A binder for this site faced a mixed chemical problem. The surface was built mostly from β-strands, with backbone groups available for hydrogen bonding and with acidic side chains lying close to aromatic and sulfur-containing ones. A partner had to cover the nonpolar patches without leaving the neighbouring charges buried and unpaired.

The target was an Ig-like domain-containing protein from Araneoidea, and the binder was a nanobody. All structures and outcomes here were computed, and none was measured.

Target sequence: MKTVQFECEAKGSRPPAIISWRKGSYKLKNAETRVSAQGNVTTSTLTITATSDDNGKFLYCQADNPAIPGSAIEDGWKLDVHCR

Starting nanobody: QVQLVESGGGLVQAGGSLRLSCAASGNLYNIYSVGWYRQTPGSQRELVATISDAKYFGAGNTNYVDSVKGRFTISGDNAKNTVYLQMSSLKPEDTAVYYCNLKKSPRGRFMRISYWGQGTQVTVSS

Here is the predicted structure of the unmutated complex.
């Protein structure tokens, strides 16, 4: 098992962006979210314990401006979990 | 994956100096930033110094928390994949566990992967 930390950063959204996470099709919870003092940068930090079952799955974060329907953008990273 | 190994911590009298080292190994492509954070019990880990917008450990923009400006210097050595924190004029309030951090930004988008070392204790006595 490995503990891995990911961050997603959304700039320029007013109101502050909502960041959500999923692994494959499963939504993840318990990310920490911070908003900058100016309200224009949102950072979400997710710590996961990756197992070999995660190898090849994609971790996604989605940043959404809640005031603008259809505004969501996404970034993804392929998990590469090899036995040590 | 990336492994980070810190060294150079210890006990030092106020006014003294220490140099922390962080040797990185593994997959070192797409580095977004490298740097040092510190943490005292009961507090969140705080930024001390970073090098950002660098291909490797040696070139980029440095940033320091105000309380260490003029006393601490971050630098790097690409040949050794190592980042350093030179600490001078140490004060008791600099006492903390110091952590090396490396962040990668795959494809330059907005997701980043953070790697942390295990930390090295710095204790400054009066």
């Amino acid at each position: 098992m490995k503990t891995v930390q990911f961050e997603c950063e959304a700039k320029g959204s007013r109101p502050p962006a909502i960041i959500s996470w999923r692994k494959g099709s499963y939504k993840l919870k318990n990310a920490e979210t911070r908003v900058s003092a100016q309200g224009n940068v949102t950072t979400s930090t997710l710590t996961i314990t990756a197992t070999s079952d995660d190898n090849g799955k994609f971790l996604y974060c989605q940043a959404d401006n809640p005031a603008i329907p259809g505004s969501a953008i996404e970034d993804g990273w392929k998990l590469d979990v090899h036995c040590r | 994956q990336v492994q980070l190994v810190e060294s150079g911590g210890g006990l030092v009298q106020a006014g003294g100096s220490l140099r922390l080292s962080c040797a990185a190994s593994g997959n070192l492509y797409n580095i977004y930033s490298v740097g040092w954070y510190r943490q005292t019990p009961g507090s969140q880990r705080e930024l001390v110094a970073t090098i950002s917008d660098a291909k490797y450990f040696g070139a980029g923009n440095t940033n320091y928390v105000d309380s260490v400006k003029g006393r601490f210097t971050i630098s790097g050595d690409n040949a050794k994949n190592t980042v350093y924190l030179q600490m001078s004029s140490l004060k008791p309030e600099d006492t903390a566990v110091y952590y090396c951090n490396l962040k990668k930004s795959p494809r330059g988008r907005f997701m980043r992967i953070s790697y942390w070392g295990q930390g090295t204790q710095v204790t400054v006595s009066s």

Residues are numbered sequentially along each chain, not by an antibody scheme. In the starting model, the nanobody bound mainly through its CDR3 loop, where Phe110, Arg112 and Ser114 formed backbone hydrogen bonds with target Glu9, Glu7 and Gln5, respectively, much as neighbouring strands do in a sheet. Every substitution below lay in CDR3.

## Trial 1: position 109

Changing arginine 109 to serine in the starting design was predicted to impair binding. The arginine had formed a salt bridge with target Asp75 and a hydrogen bond to the backbone of Glu74. The variant could not be placed reliably, but a short, neutral serine probably lacked the reach to engage this acidic spot.

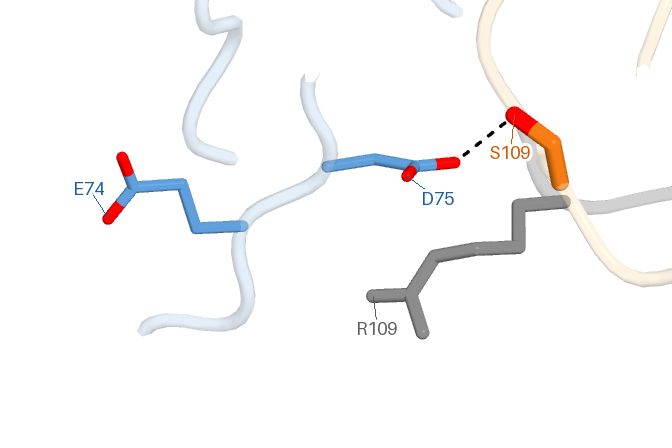
Arginine 109 to serine beside target Glu74 and Asp75, with the old side chain gray, the new one orange and target residues blue. Each close-up shows one of several predicted models, with close polar atoms joined by dashes; the text follows the consensus of the predictions, so the two can differ.

## Trial 2: positions 110, 112 and 113

Given phenylalanine 110 to methionine, arginine 112 to glutamine and isoleucine 113 to leucine, the variant was expected to fall short of the starting design. Phe110 had rested against target Cys8, Cys61 and Ile73, Arg112 had paired with Glu9, and Ile113 had touched Phe6 and Trp77. No dependable model of the new complex emerged, and no single substitution could be blamed.

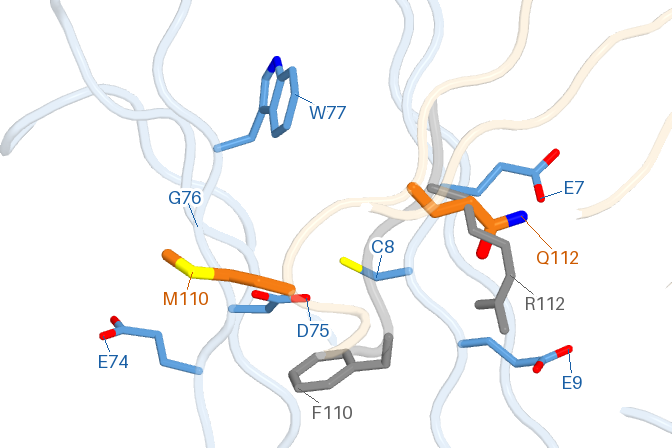
Phenylalanine 110 to methionine and arginine 112 to glutamine, overlaid on the earlier pose near target Glu7, Cys8, Glu9 and Asp75.

## Trial 3: position 110

With phenylalanine 110 changed to tyrosine, predicted engagement of the target waned. The original ring had occupied a pocket formed by target Cys8, Cys61, Ile73, Glu74 and Asp75. The variant's placement was uncertain, though the added hydroxyl may have been too bulky or too polar for that space.

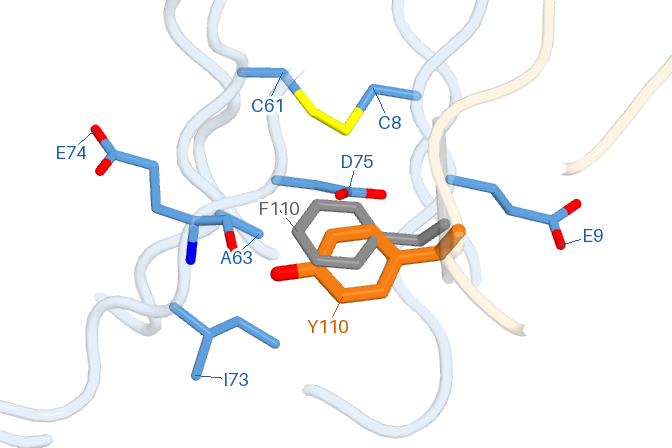
Phenylalanine 110 to tyrosine among target Cys8, Cys61, Ile73 and Asp75.

## Trial 4: position 111

The binder bearing methionine 111 to isoleucine was modelled as holding the target less well than the starting design did. Methionine had stretched across target Phe6, Cys8, Tyr60, Cys61 and Trp77. Isoleucine is also hydrophobic, but shorter and branched near the backbone, so it perhaps fitted poorly in this version of the loop. Its own contacts could not be established.

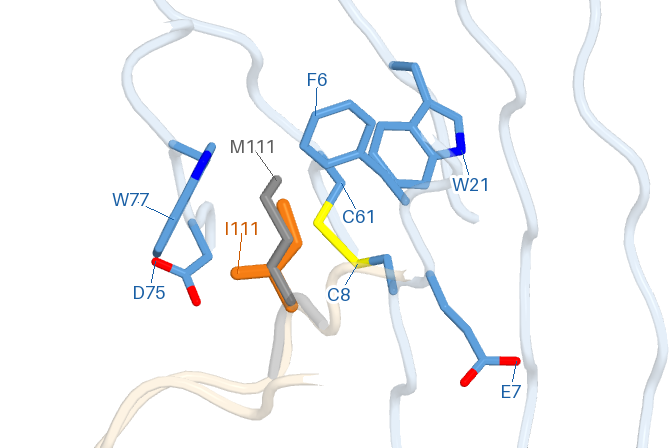
Methionine 111 to isoleucine near target Phe6, Trp21, Cys61 and Trp77.

## Trial 5: position 112

Changing arginine 112 to tyrosine was expected to give weaker binding than the starting design. Arginine had lain along target Glu7 and formed a salt bridge with Glu9. The model settled on no clear arrangement for the variant, but an uncharged ring could not supply that ion pair, which was a plausible cause.

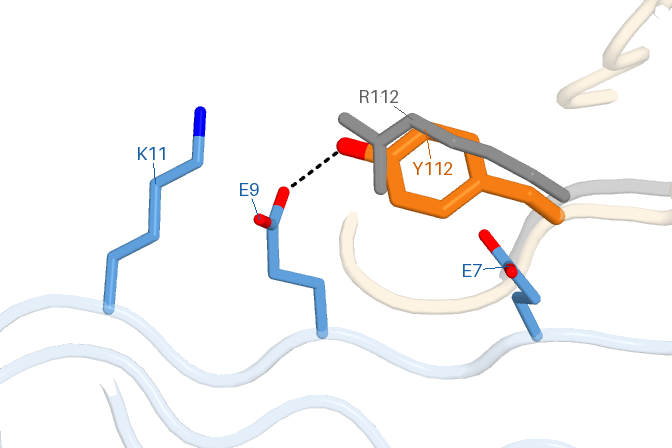
Arginine 112 to tyrosine beside target Glu7, Glu9 and Lys11.

## Trial 6: positions 109, 110 and 111

Introduced together, arginine 109 to serine, phenylalanine 110 to isoleucine and methionine 111 to leucine lowered predicted binding. They removed the charge facing target Asp75 and reshaped both side chains that had met Cys8 and Cys61. The resulting complex was poorly defined. Since the serine had already been unfavorable alone, little could be learned about the other substitutions.

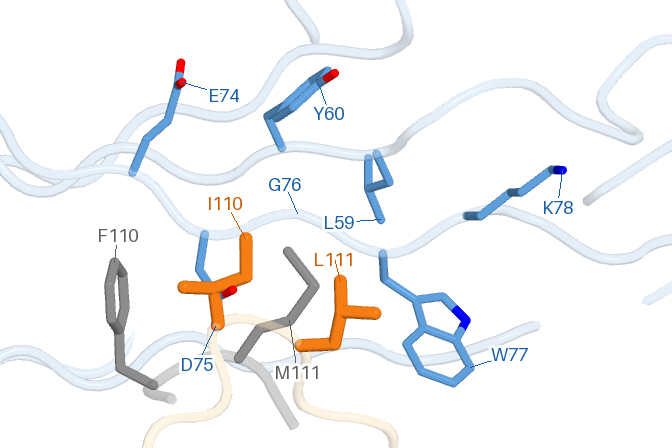
Methionine 111 to leucine and phenylalanine 110 to isoleucine, superimposed on the earlier pose near target Leu59, Tyr60, Asp75 and Trp77.

## Trial 7: position 110

With phenylalanine 110 changed to histidine, the variant was expected to trail the starting design. No trustworthy pose was obtained. Histidine kept a flat ring but brought polar nitrogens to the position facing target Cys8, Cys61 and Ile73. Taken with the tyrosine result, this suggested that the pocket preferred a nonpolar occupant.

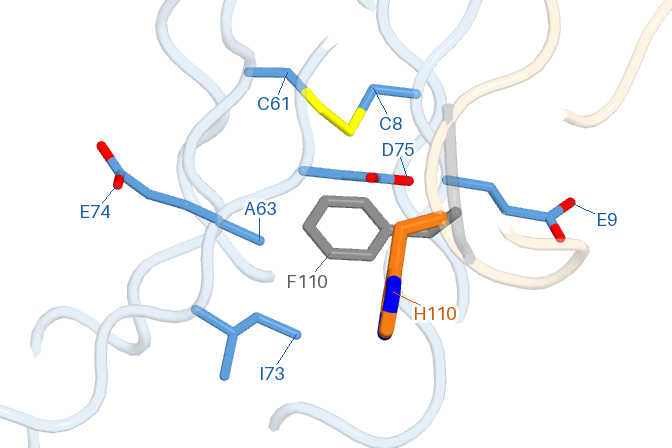
Phenylalanine 110 to histidine among target Cys8, Glu9, Cys61 and Ile73.

## Trial 8: position 114

Computed engagement of the target declined when serine 114 was changed to glutamate. Serine had sat against target Gln5, with their backbones hydrogen bonded. The variant's binding mode remained unresolved, but a new negative charge close to target Glu7 may have been repelled.

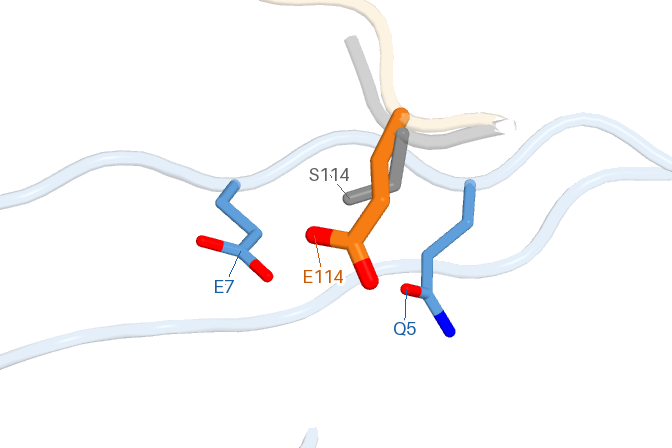
Serine 114 to glutamate, overlaid on the earlier pose beside target Gln5 and Glu7.

## Trial 9: position 109

The binder carrying arginine 109 to phenylalanine was predicted to stick less well than the starting design, and its position on the target was uncertain. Phenylalanine offered bulk but could replace neither arginine's salt bridge to target Asp75 nor its hydrogen bond to Glu74. Together with the serine result, this pointed to a need for a hydrogen-bond donor with enough reach.

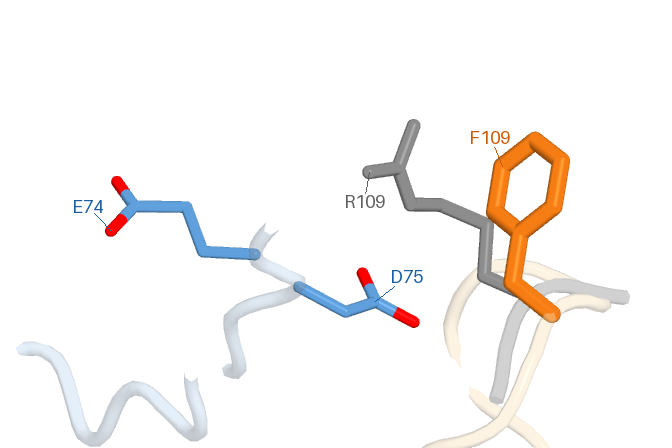
Arginine 109 to phenylalanine next to target Glu74 and Asp75.

## Trial 10: position 106

Changing proline 106 to glutamate was expected to weaken binding. Proline had leaned on target Trp77, and it also restricts the backbone. Lost ring contact, a looser loop or added negative charge near an acidic surface could each have mattered, and without a reliable structure they could not be separated. The starting design remained the best design so far.

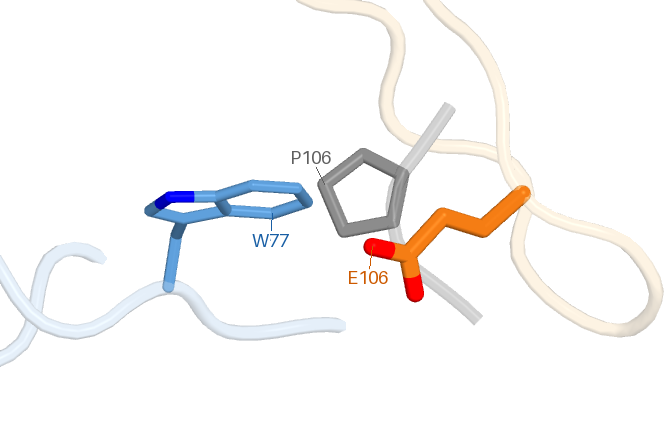
Proline 106 to glutamate beside target Trp77.

## Trial 11: position 110

Introduced alone, phenylalanine 110 to methionine boosted predicted binding. Methionine kept the contacts with target Cys8, Cys61, Ile73, Glu74 and Asp75, along with the backbone hydrogen bonds to Glu9 and Asp75. Nearby, binder Arg112 gained a salt bridge with Glu7 and closer contact with Glu9, while binder Met111 exchanged Tyr60 for Leu59. Binder Arg109 lost its hydrogen bond to Glu74.

A flexible, nonpolar side chain may have filled the pocket while letting its neighbours settle more favorably. The result also suggested that the loss in trial 2 involved the substitutions at 112 or 113. Met110 was carried forward into the best design so far.

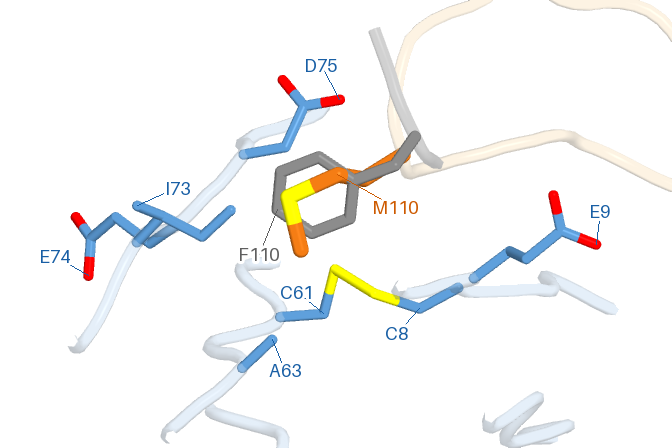
Phenylalanine 110 to methionine among target Cys8, Cys61, Ile73 and Asp75.

## Trial 12: position 112

Given arginine 112 to serine, the variant was expected to fall far short of the best design so far. Arginine had by then been forming salt bridges with both target Glu7 and Glu9, and the variant had no well-defined pose. Neither a large neutral residue nor a small one had replaced it successfully, which implicated its positive charge and length.

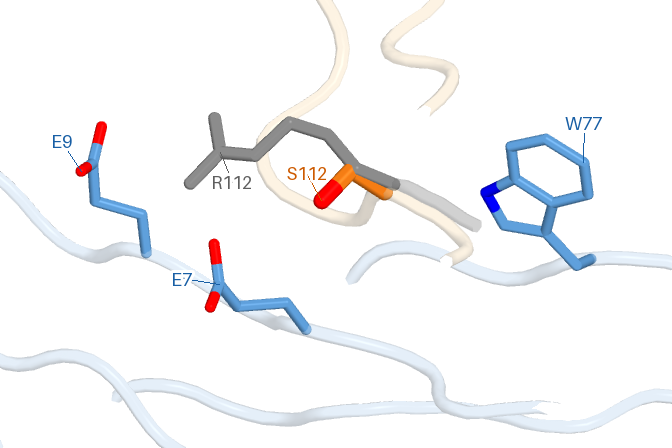
Arginine 112 to serine near target Glu7, Glu9 and Trp77.

## Trial 13: position 113

With isoleucine 113 changed to valine, modelled engagement of the target diminished. In the best design so far, isoleucine touched target Val4, Phe6 and Trp77. The shorter valine no longer reached Val4, although binder Tyr115 picked up that contact. Binder Lys103 also lost its salt bridge to Glu7, and binder Ser114 a hydrogen bond to Gln5. Removing one carbon thus appeared to unsettle the surrounding interface.

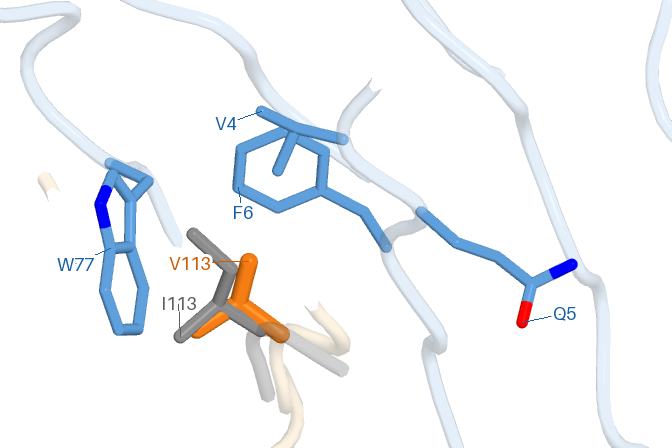
Isoleucine 113 to valine against target Val4, Phe6 and Trp77.

## Trial 14: position 105

The binder bearing serine 105 to aspartate was predicted to hold the target less well than the best design so far. Serine had only grazed target Trp77, and aspartate made no lasting contact. Binder Arg107 gained a salt bridge with Asp75, binder Arg109 and Met111 regained Glu74 and Tyr60, respectively, and binder Ile113 lost Val4. These mixed changes did not clearly explain the outcome.

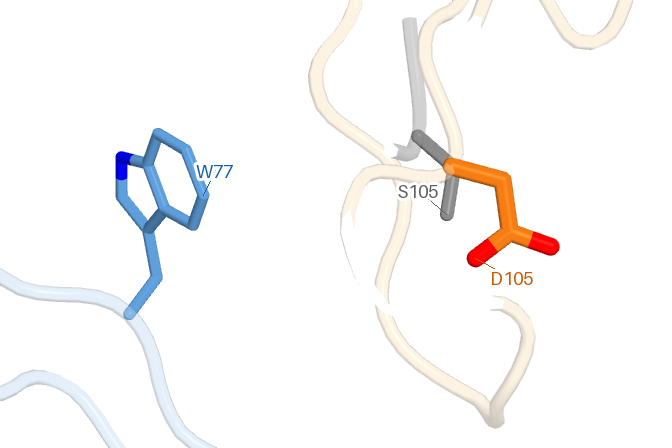
Serine 105 to aspartate near target Trp77.

## Trial 15: position 114

Changing serine 114 to isoleucine was expected to give much stronger binding than the best design so far. Isoleucine gave up serine's side-chain hydrogen bond to target Gln5 but kept the backbone one, and it extended contact to Phe6 and Glu7. It probably covered more of the strand without the repulsion suspected for glutamate, and its β-branched shape also favors an extended backbone. Ile114 was carried forward alongside Met110.

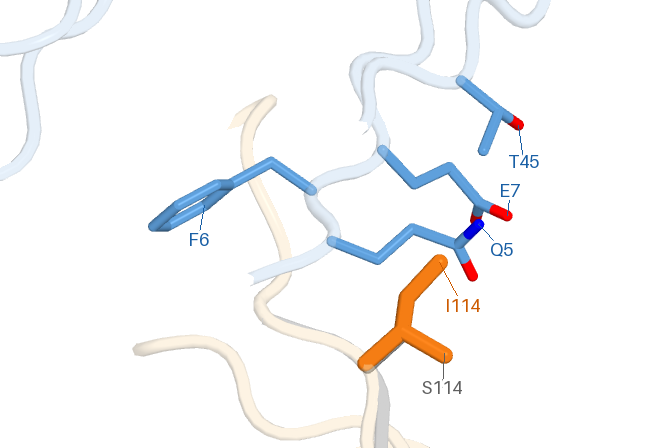
Serine 114 to isoleucine beside target Gln5, Phe6, Glu7 and Thr45.

## Trial 16: positions 105, 109 and 111

Swapped together into the best design so far, serine 105 to glycine, arginine 109 to histidine and methionine 111 to isoleucine strengthened predicted binding. Glycine, like serine, just brushed target Trp77. Histidine replaced the salt bridge to Asp75 with a hydrogen bond and gave up arginine's bond to the Gly76 backbone. Isoleucine exchanged Phe6 and Leu59 for Trp21 and Tyr60, while keeping Cys61 and Trp77. Binder Pro106 lost contact with Trp77.

All three substitutions were carried forward, and none could be credited alone. Since Ile111 had been unfavorable in the starting design, either its effect depended on the surrounding residues or the other changes outweighed it.

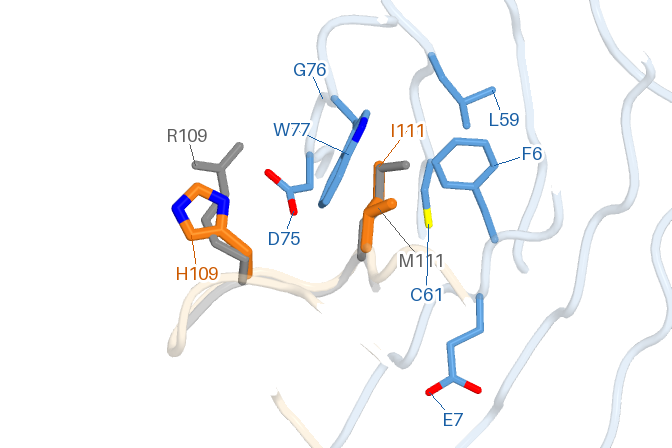
Methionine 111 to isoleucine and arginine 109 to histidine near target Phe6, Cys61, Asp75 and Trp77.

## Trial 17: position 105

With glycine 105 changed to glutamine, the variant was expected to rank below the best design so far. Glutamine found no stable partner on the target. Binder Pro106 and His109 gained contact with Trp77, and binder Ile111 traded Tyr60 for Phe6, while binder Met110 lost Glu74 and Ile113 lost Val4. As with aspartate, a larger side chain here may have acted indirectly by shifting the loop.

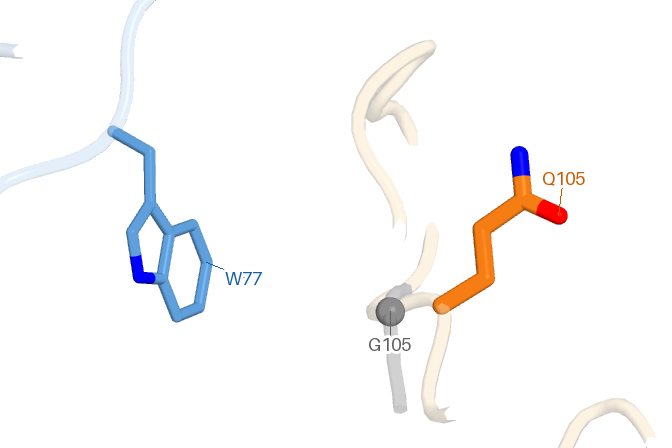
Glycine 105 to glutamine near target Trp77.

## What the predictions favored

The best design overall came from trial 16. It differed from the start by Gly105, His109, Met110, Ile111 and Ile114, had a confidently modelled interface, and was predicted to bind far better.

Final nanobody: QVQLVESGGGLVQAGGSLRLSCAASGNLYNIYSVGWYRQTPGSQRELVATISDAKYFGAGNTNYVDSVKGRFTISGDNAKNTVYLQMSSLKPEDTAVYYCNLKKGPRGHMIRIIYWGQGTQVTVSS

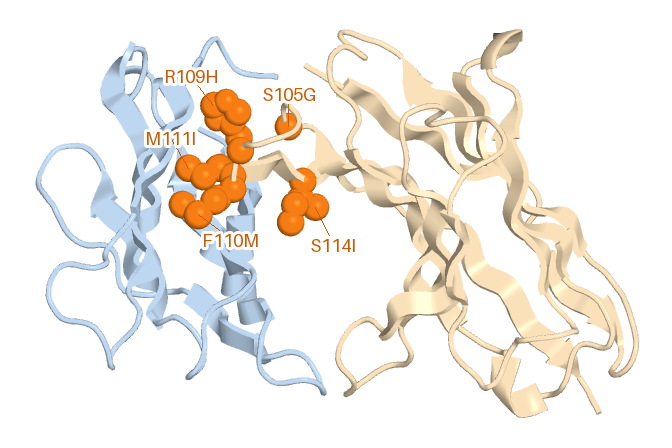
The whole final complex, with the target pale blue, the binder pale orange and side chains that differ from the start as orange spheres.

The predictions favored a CDR3 whose residues 109 to 114 carried the interface, pairing with the target backbone at Gln5, Glu7 and Glu9. Nonpolar side chains suited most of this stretch: methionine at 110 against target Cys8 and Cys61, isoleucine at 113 against Val4, Phe6 and Trp77, and isoleucine at 114 along Gln5 to Glu7. Position 111 took a hydrophobic residue, with the suitable shape apparently depending on context.

The target's acids called for complementary partners: arginine at binder position 112 for Glu7 and Glu9, supported by binder Lys103, and a donor such as arginine or histidine at 109 for Asp75. A small residue suited 105. The predictions argued against neutral replacements at 112, serine or phenylalanine at 109, polar rings at 110, a shorter side chain at 113, and added negative charge at 105, 106 or 114.